Side-chain swaps in a nanobody against a Methylobacterium cupin protein

The target is the (S)-ureidoglycine aminohydrolase cupin domain-containing protein from Methylobacterium, or possibly one domain of it.

Target sequence: MGSGVRTVDFAGSPRPCKPYRPDPGRIVSGDPAQTVSVAYQSDDGLFSAGTWTCQPGKWHIDFAQNEFVHILEGVVVVTDGDGLAKTYRAGDAFVSPAGFSGTWDVREPVRKYFTLGGPPG

Starting nanobody, numbered sequentially rather than by an antibody scheme: DVQLVESGGGLVQPGGSLRLSCAASGFTFDDYTMGWFRQAPGKEREFIGAINRIVGLKLYAISERGRFTISRDNSKNTLYLQMNSLRPEDTAVYYCAAAEYDNGNLEKPSNYKYWGQGTLVTVSS

Co-folded model of the target and the binder:
């Protein structure tokens, strides 16, 4: 008999949510309207994976979990708390470690795969 | 008038279970990320878990992993916390809270705009 555990395809993910935005007080410029579709979340909530989109805009973020990011489309500049800016484009991947504080500046509409993991930082 | 009203607290023996509810009114419940916190006497407010408004994504504090389950029923404007395998260390006032925006920082109390009055959970023989 099988274990009952199967792989989960991103292709079968739920329809993306209605657009949402960061707290207005955190937005620096533009209108960074976002969507998310969660393909999988573990029962304890300490691992999740999905697809996220964002329209051009810049906002401040403080993020509690580790995030793996694979950029599928677009351009984003991520600036850390020390002012170091890195530009990520389609095909790029990076990790935002738990406790990241800085800005995301979406220059061209972004679509990314992500995973979130670990306890809050 | 926004109200968050917790219920379901009380006295329970170690190893027991409780289900807390948080009834919300005065705002569009579906548009808010909801969280549970607790505060034991003499201690700082501690994050338990949250369930976001966007797609129901859950996040738990590591110390509560596996014992507590957060859920929401948008048709009833109600947030729930199922607590199993309770220990004396779980004795605290439990608060629900609501955040209008999800900035990825759900464990911080400052992210939450509205708070309930709390419900006392006592775990003792």
């Amino acid at each position: 008999m099988g274990s009952g555990v199967r792989t989960v395809d991103f292709a079968g993910s739920p329809r993306p949510c209605k657009p949402y935005r960061p707290d207005p007080g955190r937005i620096v410029s533009g209108d960074p309207a976002q969507t998310v579709s969660v393909a999988y979340q573990s029962d304890d909530g300490l691992f999740s994976a999905g697809t996220w989109t964002c329209q051009p805009g810049k906002w401040h973020i403080d993020f509690a979990q580790n995030e793996f990011v694979h950029i599928l489309e677009g351009v984003v500049v991520v600036t850390d708390g020390d002012g170091l800016a890195k530009t990520y484009r389609a095909g790029d991947a990076f990790v935002s470690p738990a406790g990241f504080s800085g800005t995301w500046d979406v220059r061209e509409p972004v679509r990314k795969y992500f995973t979130l993991g670990g306890p809050p930082g | 008038d926004v109200q968050l009203v917790e219920s379901g607290g009380g006295l329970v023996q170690p190893g027991g279970s409780l289900r807390l509810s948080c009834a919300a009114s005065g705002f569009t419940f579906d548009d808010y990320t909801m969280g549970w916190f607790r505060q034991a006497p003499g201690k700082e407010r501690e994050f338990i878990g949250a369930i976001n408004r966007i797609v129901g994504l859950k996040l738990y504090a590591i110390s509560e992993r596996g014992r507590f389950t957060i859920s929401r029923d948008n048709s009833k404007n109600t947030l729930y916390l199922q607590m199993n395998s309770l220990r004396p260390e779980d004795t605290a006032v439990y608060y629900c809270a609501a955040a209008e925006y999800d900035n990825g920082n759900l464990e911080k109390p400052s992210n939450y705009k509205y708070w309930g009055q709390g419900t006392l959970v006592t775990v003792s023989s």

All structures and binding effects here are computed, not measured, and may be mistaken.

The first mutant swaps Leu57 to Tyr in the nanobody's second binding loop, CDR2. The model cannot place the starting design reliably on the target, so what the leucine touches is unknown. Predicted binding is reduced. The mutant's placement is also uncertain, leaving no contacts to explain the cost of the larger, aromatic side chain. The start remains the running best.

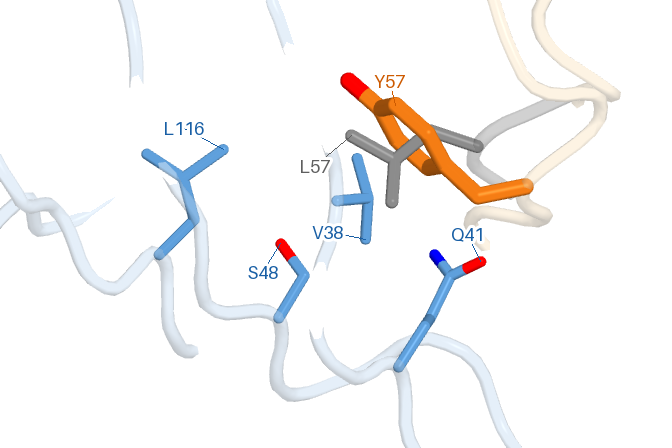
Leu57 to Tyr, with the old side chain in gray, the new one in orange, and target Val38, Gln41, Ser48 and Leu116 in blue. These views use one predicted model apiece and draw its polar contacts as dashes; some don't hold up in repeat predictions, and the text doesn't count them.

Two swaps come together in the third binding loop, CDR3: Asn103 to Ser and Lys108 to Val. Neither original residue has known partners. By the model, this mutant is less likely to bind, and it finds no dependable position. One swap shortens a polar side chain and the other removes a positive charge, but their effects cannot be separated.

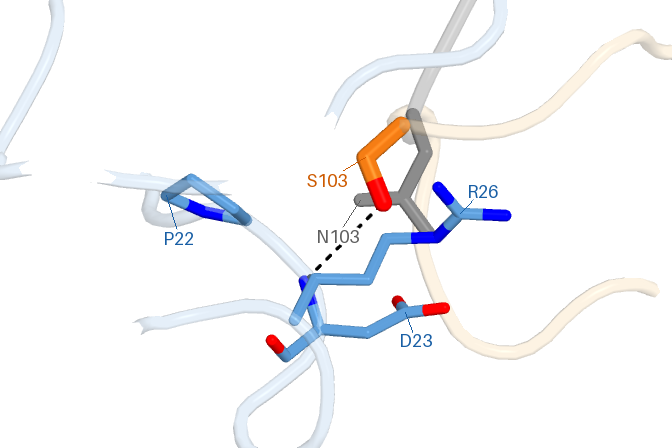
Asn103 to Ser, with target Pro22, Asp23 and Arg26.

Back in CDR2, Val55 to Ile adds one carbon to a branched hydrophobic residue whose contacts are unresolved. The swap is predicted to be damaging. It is chemically conservative, and without a trustworthy complex the reason stays open.

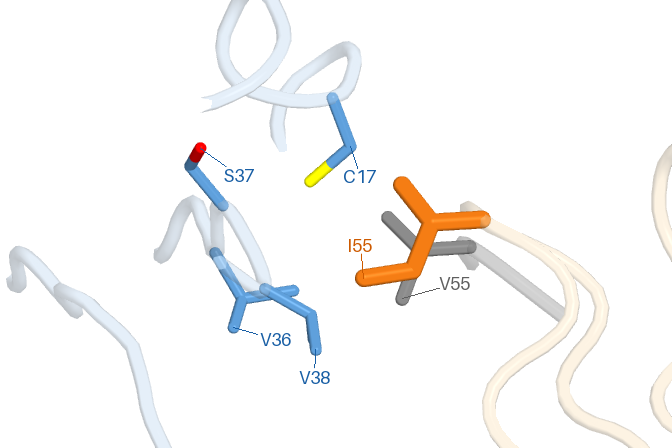
Val55 to Ile, with target Cys17, Val36, Ser37 and Val38.

Tyr101 to Arg trades an aromatic ring in CDR3, also without established partners, for a flexible, positively charged chain. Predicted binding falls below that of the start. The placement is still unsettled, so either the lost ring or the added charge could be responsible.

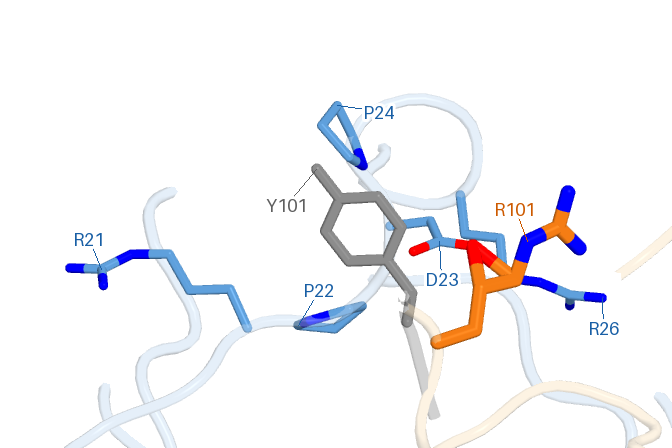
Tyr101 to Arg, with target Arg21, Pro22, Asp23, Pro24 and Arg26.

Val55 to Trp replaces the CDR2 valine with the bulkiest side chain available. The model rates this mutant less likely to bind and cannot say where it sits. Since isoleucine and tryptophan both trail valine, the position may have little use for extra bulk.

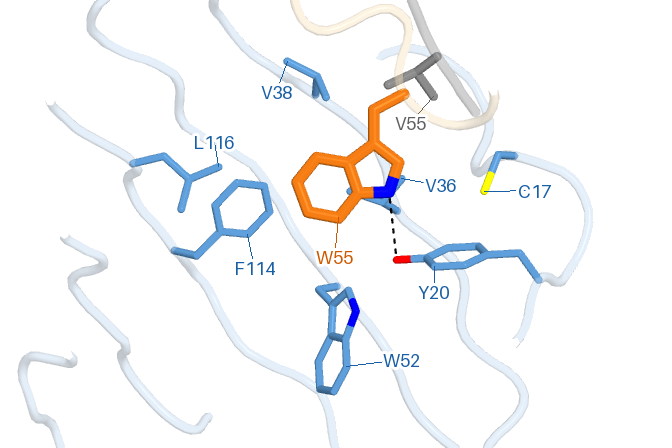
Val55 to Trp, with target residues including Tyr20, Val36, Val38, Trp52 and Phe114.

Asn103 to Asp, again made on the start with its unknown contacts, turns a neutral CDR3 amide into a negative carboxylate of nearly the same shape. Predicted binding is improved, and the nanobody now takes a well-defined position. Asp103 forms a salt bridge with target Arg26, rests against that residue and Pro22, and hydrogen bonds to the backbone of target Asp23. Its own backbone bonds to that of target Asp62. The charge is the likely reason, since a carboxylate can pair with arginine while also accepting a backbone hydrogen bond. This mutant becomes the running best.

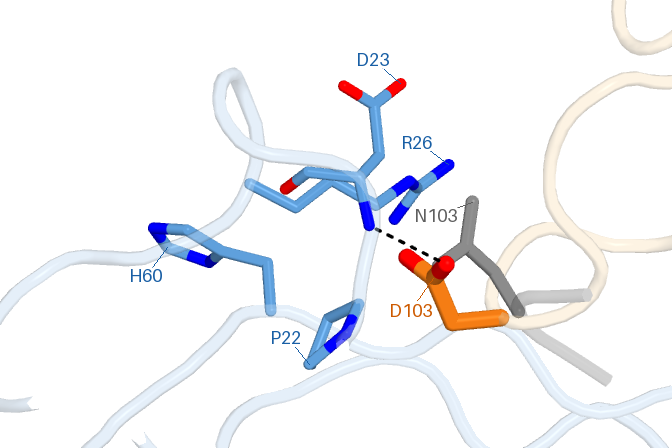
Asn103 to Asp, with target Pro22, Asp23, Arg26 and His60.

Asp103 to Gln puts a longer, neutral side chain in place of the one engaging target Arg26 and Asp23. The swap is predicted to be damaging, and the defined placement disappears. Both amides, asparagine and glutamine, rank below aspartate, which suggests that this site favors a short acid.

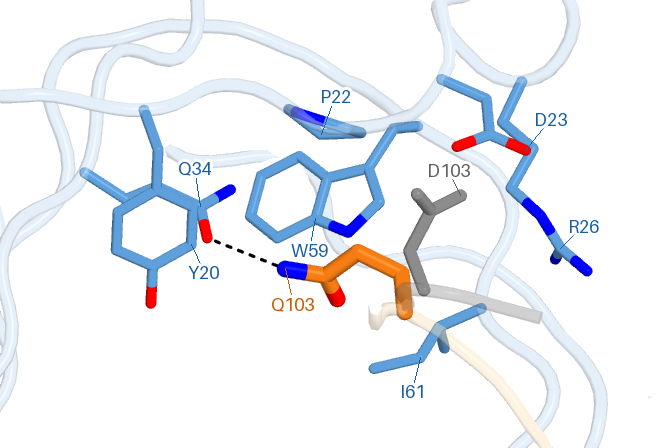
Asp103 to Gln, with target residues including Pro22, Asp23, Arg26 and Trp59.

Nearby in CDR3, Asn105 to His changes a residue that only grazes target Asp62 and Ala64. Predicted binding is sharply reduced, and no reliable complex emerges. Such light contacts do not explain so large a loss, though the ring might crowd the interface or disturb the loop's shape.

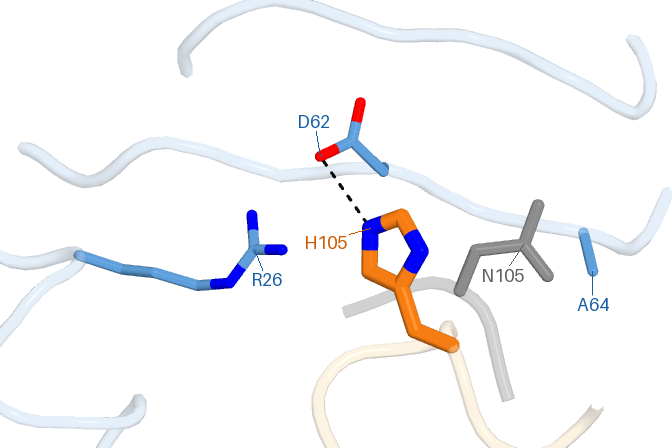
Asn105 to His, with target Arg26, Asp62 and Ala64.

The next mutant combines Arg53 to Gly with Leu57 to Tyr, both in CDR2. In the running best, Arg53 brushes target Tyr20 and Arg21, while Leu57 lies against target Val38. The pair is predicted to be advantageous, and both swaps join Asp103 in the running best.

Gly53 has no lasting contact, and Tyr57 settles against target Gln65 and Leu116. Nanobody Lys58 leaves target Gln41 for Asp44 and gains a backbone hydrogen bond with target Gly45. Nanobody Asp31 gains a salt bridge with target Lys18, while nanobody Leu59 and Tyr60 lose their contacts with target Gln65 and Asp44, respectively. Tyrosine may suit this partly polar, partly hydrophobic patch, and glycine may relieve crowding or repulsion near target Arg21. Neither can take the credit alone. The tyrosine swap by itself lowers predicted binding in the starting design, so any benefit from it seems to depend on context.

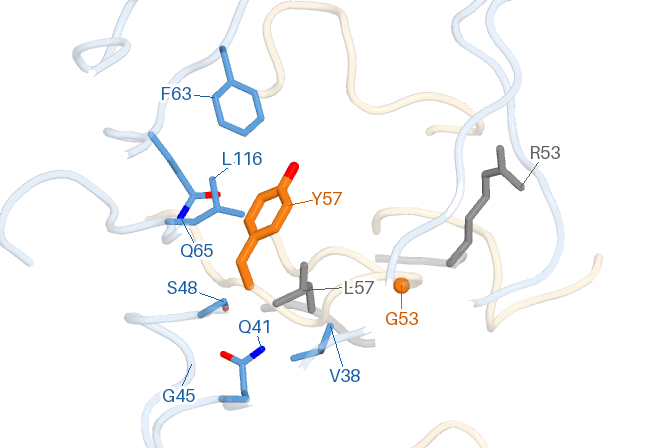
Arg53 to Gly and Leu57 to Tyr, with target residues including Val38, Phe63, Gln65 and Leu116.

Tyr101 to Gly removes the CDR3 ring that lies along target Pro22, Asp23 and Pro24. By the model, the result is far less likely to bind, and its position becomes uncertain. Aromatic rings stack well on prolines, so the swap probably removes useful packing, and glycine may loosen the loop too.

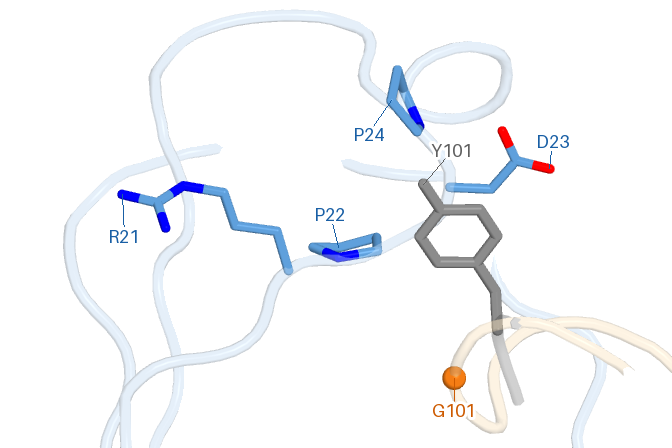
Tyr101 to Gly, overlaid on the earlier design's pose, with target Arg21, Pro22, Asp23 and Pro24.

Asp102 to Lys reverses the charge of the next CDR3 residue, which makes only faint contact with target Asp62 and Phe63. Predicted binding drops steeply, and the model no longer settles on a complex. The contacts do not account for this, since a lysine near target Asp62 might even look attractive. The aspartate could instead be helping to shape its own loop.

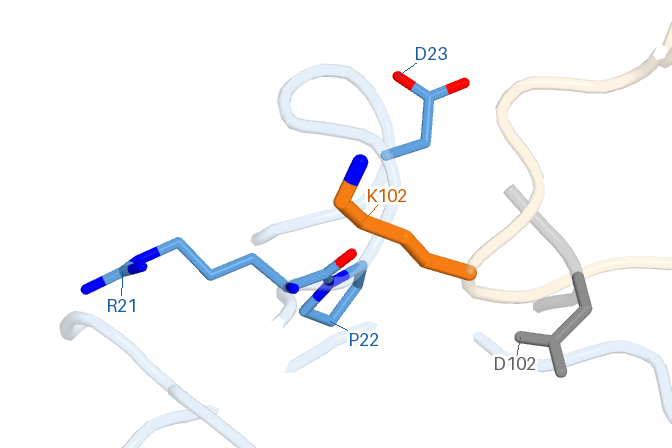
Asp102 to Lys, overlaid on the earlier design's pose, with target Arg21, Pro22 and Asp23.

Tyr101 to Asp offers the target's Pro22 to Pro24 stretch a small acid in place of the ring. This is predicted to be very damaging, with no dependable placement. Arginine, glycine and aspartate all fare worse than tyrosine here, which points to a need for its broad, flat surface more than for any charge.

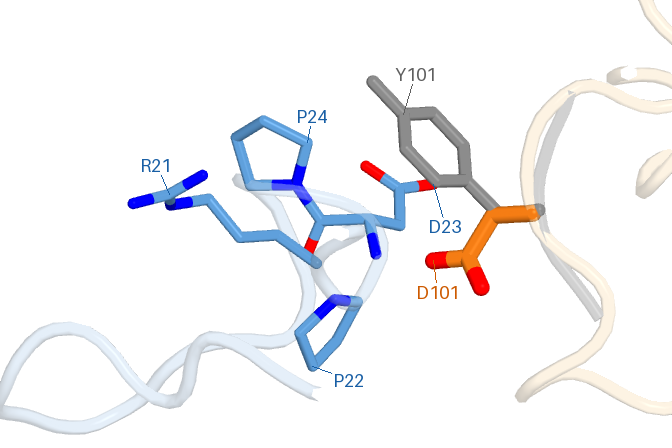
Tyr101 to Asp, overlaid on the earlier design's pose, with target Arg21, Pro22, Asp23 and Pro24.

In CDR2, Lys58 to Glu reverses the charge of a residue that leans on target Asp44 and Gly45 and shares a backbone hydrogen bond with the latter. Predicted binding is greatly reduced, and the mutant cannot be placed with confidence. Glutamate could in principle make the same backbone bond, so repulsion from target Asp44 is a plausible cause.

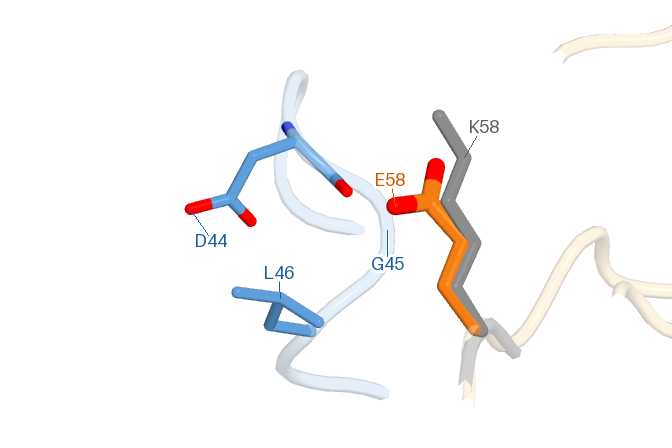
Lys58 to Glu, overlaid on the earlier design's pose, with target Asp44, Gly45 and Leu46.

Thr33 to Ser removes a methyl group in the first binding loop, CDR1, from a residue with no consistent target contact. The model finds this mutant much more likely to bind, and it becomes the running best. Ser33 has no steady partner either, but contacts change elsewhere. Nanobody Asp102 now meets target Tyr20, and nanobody Asn105 closes on target Asp62 and forms a backbone hydrogen bond with it. Meanwhile, nanobody Asp31 loses its salt bridge with target Lys18, and nanobody Lys58 moves off target Asp44. The effect appears indirect, perhaps because the smaller side chain lets CDR3 seat more closely.

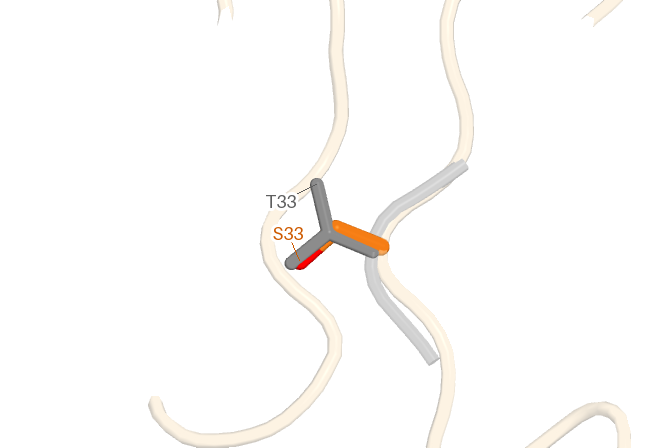
Thr33 to Ser, with no target residue near enough to be drawn.

Tyr57 to Ala and Asp103 to Ile change two loops at once. In the running best, Tyr57 nestles against target Phe63, Gln65 and Leu116, and Asp103 holds its salt bridge to target Arg26 and its hydrogen bonds to target Asp23 and Asp62. Together the swaps are predicted to be highly damaging. Ala57 merely skims target Gln41, Gly45, Ser48 and Gln65, and Ile103 hardly reaches target Asp23 and Arg26. Nanobody Val55 also loses contact with target Val36. Lost packing and lost polar bonds probably both matter, in unknown proportions.

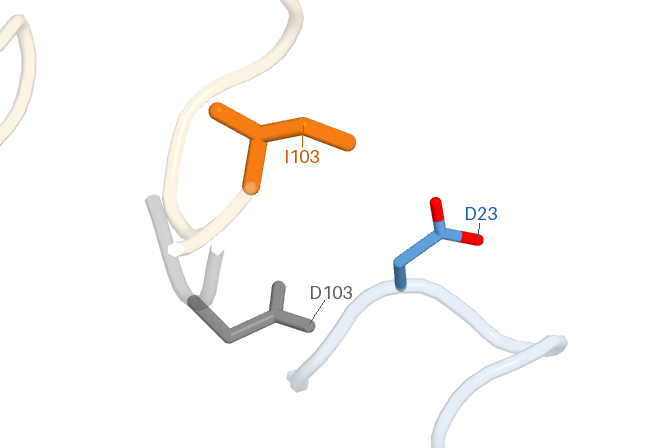
Asp103 to Ile, with the old binder overlaid on the new pose and target Asp23 drawn.

Lys58 to Arg changes the CDR2 residue that now touches target Gly45 and bonds to its backbone. Predicted binding is essentially unchanged, so the running best keeps lysine. Arg58 retains both interactions and adds contact with target Asp44, while nanobody Leu59 takes over from nanobody Ile62 against target Pro120. Set beside the glutamate result, this suggests that either long, positive side chain suits this acidic target loop.

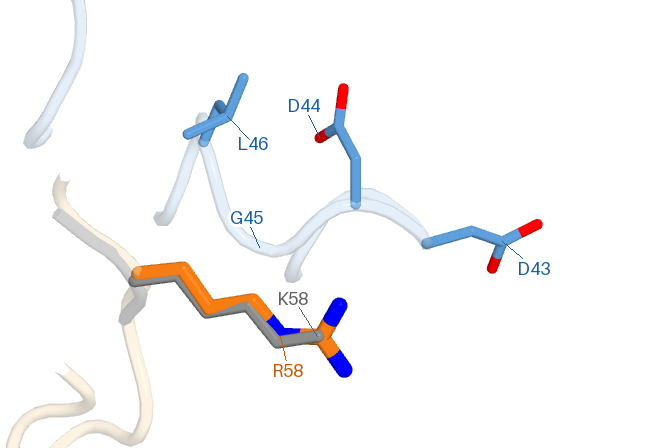
Lys58 to Arg, with target Asp43, Asp44, Gly45 and Leu46.

Tyr57 to Leu and Leu59 to Tyr exchange two CDR2 side chains. Beforehand, Tyr57 contacts target Phe63, Gln65 and Leu116, and Leu59 contacts target Ala64 and Pro119. The model judges the mutant less likely to bind. The nanobody shifts, bringing Leu57 against target Val38 and Gln41, and Tyr59 against target Gln65 and Pro120. Nanobody Asp31 regains its salt bridge with target Lys18, and nanobody Phe47 and Ile54 reach target Pro120 and Cys17, respectively. However, nanobody Val55 loses its backbone hydrogen bond to target Gln41, and nanobody Lys58 lets go of target Gly45. The new contacts apparently do not make up for those bonds, though neither swap can be singled out.

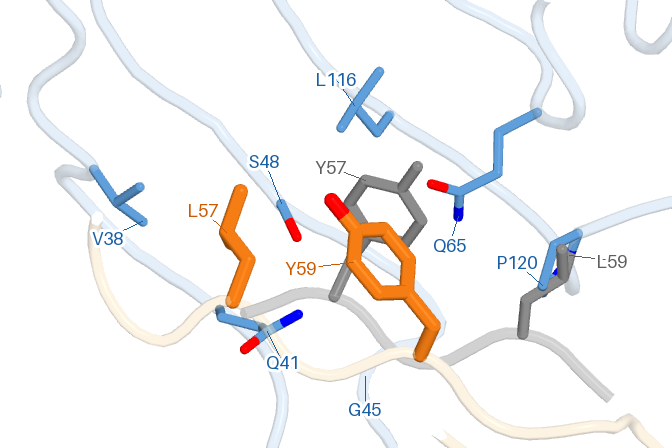
Tyr57 to Leu and Leu59 to Tyr, with target residues including Val38, Gln41, Gln65, Leu116 and Pro120.

Gly56 to Asn adds a side chain at a CDR2 position that just brushes target Gln41. Predicted binding is strongly reduced, and the placement becomes unreliable. That slight contact explains little, but glycine allows tight turns and close approaches, and the loop may depend on one of these.

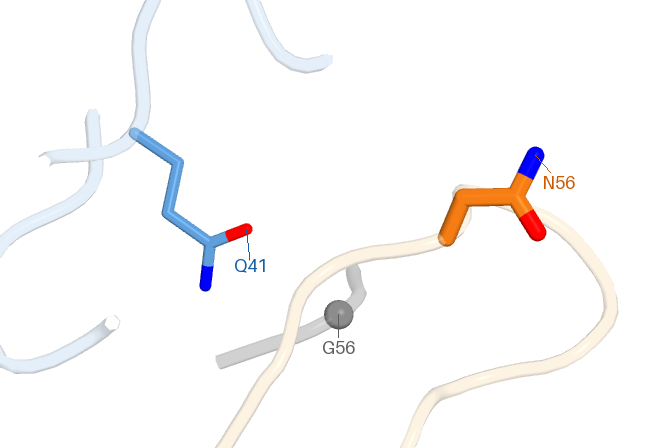
Gly56 to Asn, with target Gln41.

The best design overall carries Thr33 to Ser, Arg53 to Gly, Leu57 to Tyr and Asn103 to Asp. Its predicted binding is greatly improved over the start, and its interface is modelled with confidence.

Final sequence: DVQLVESGGGLVQPGGSLRLSCAASGFTFDDYSMGWFRQAPGKEREFIGAINGIVGYKLYAISERGRFTISRDNSKNTLYLQMNSLRPEDTAVYYCAAAEYDDGNLEKPSNYKYWGQGTLVTVSS

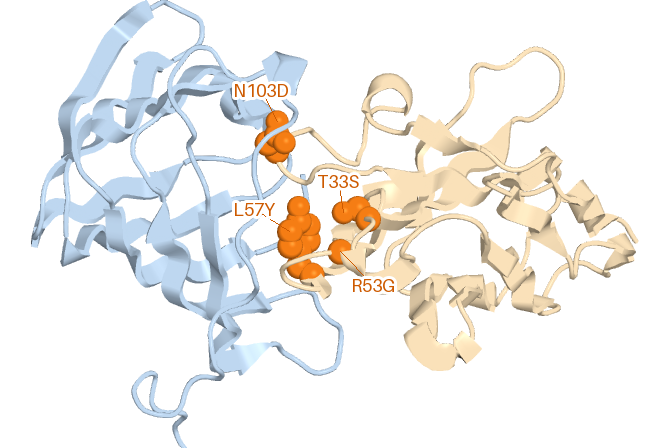
The whole final complex, with the target in pale blue, the nanobody in pale orange, and the side chains that differ from the start as orange spheres.

The predictions favor a binder that holds this target with both CDR3 and CDR2. In CDR3, they favor tyrosine at 101 to cover target Pro22 to Pro24, and aspartate at 103 to pair with target Arg26 and the backbone of target Asp23. Nanobody Asp102, against target Tyr20, and nanobody Asn105, against target Asp62 and Ala64, are also worth keeping. A salt bridge from nanobody Lys108 to target Asp62 and a hydrogen bond from nanobody Asn111 to target Arg26 add to this side, though neither is tested alone.

In CDR2, the predictions favor a compact valine at 55 against target Val36 and Val38, glycine at 56, and lysine or arginine at 58, with the backbone hydrogen bonds to target Gln41 and Gly45 intact. Tyrosine at 57, in the company of glycine at 53, fits against target Phe63, Gln65 and Leu116, while leucine at 59 and nearby framework residues cover target Pro119 and Pro120. Just off the interface, serine is preferred to threonine at nanobody position 33.

The changes to avoid in the binder, by the model, are extra bulk at 55, 56 or 105, an acid at 58, lysine at 102, and loss of the ring at 101 or the carboxylate at 103. Little contact does not mean a position is free to change, since some of the largest predicted effects come from residues that scarcely meet the target.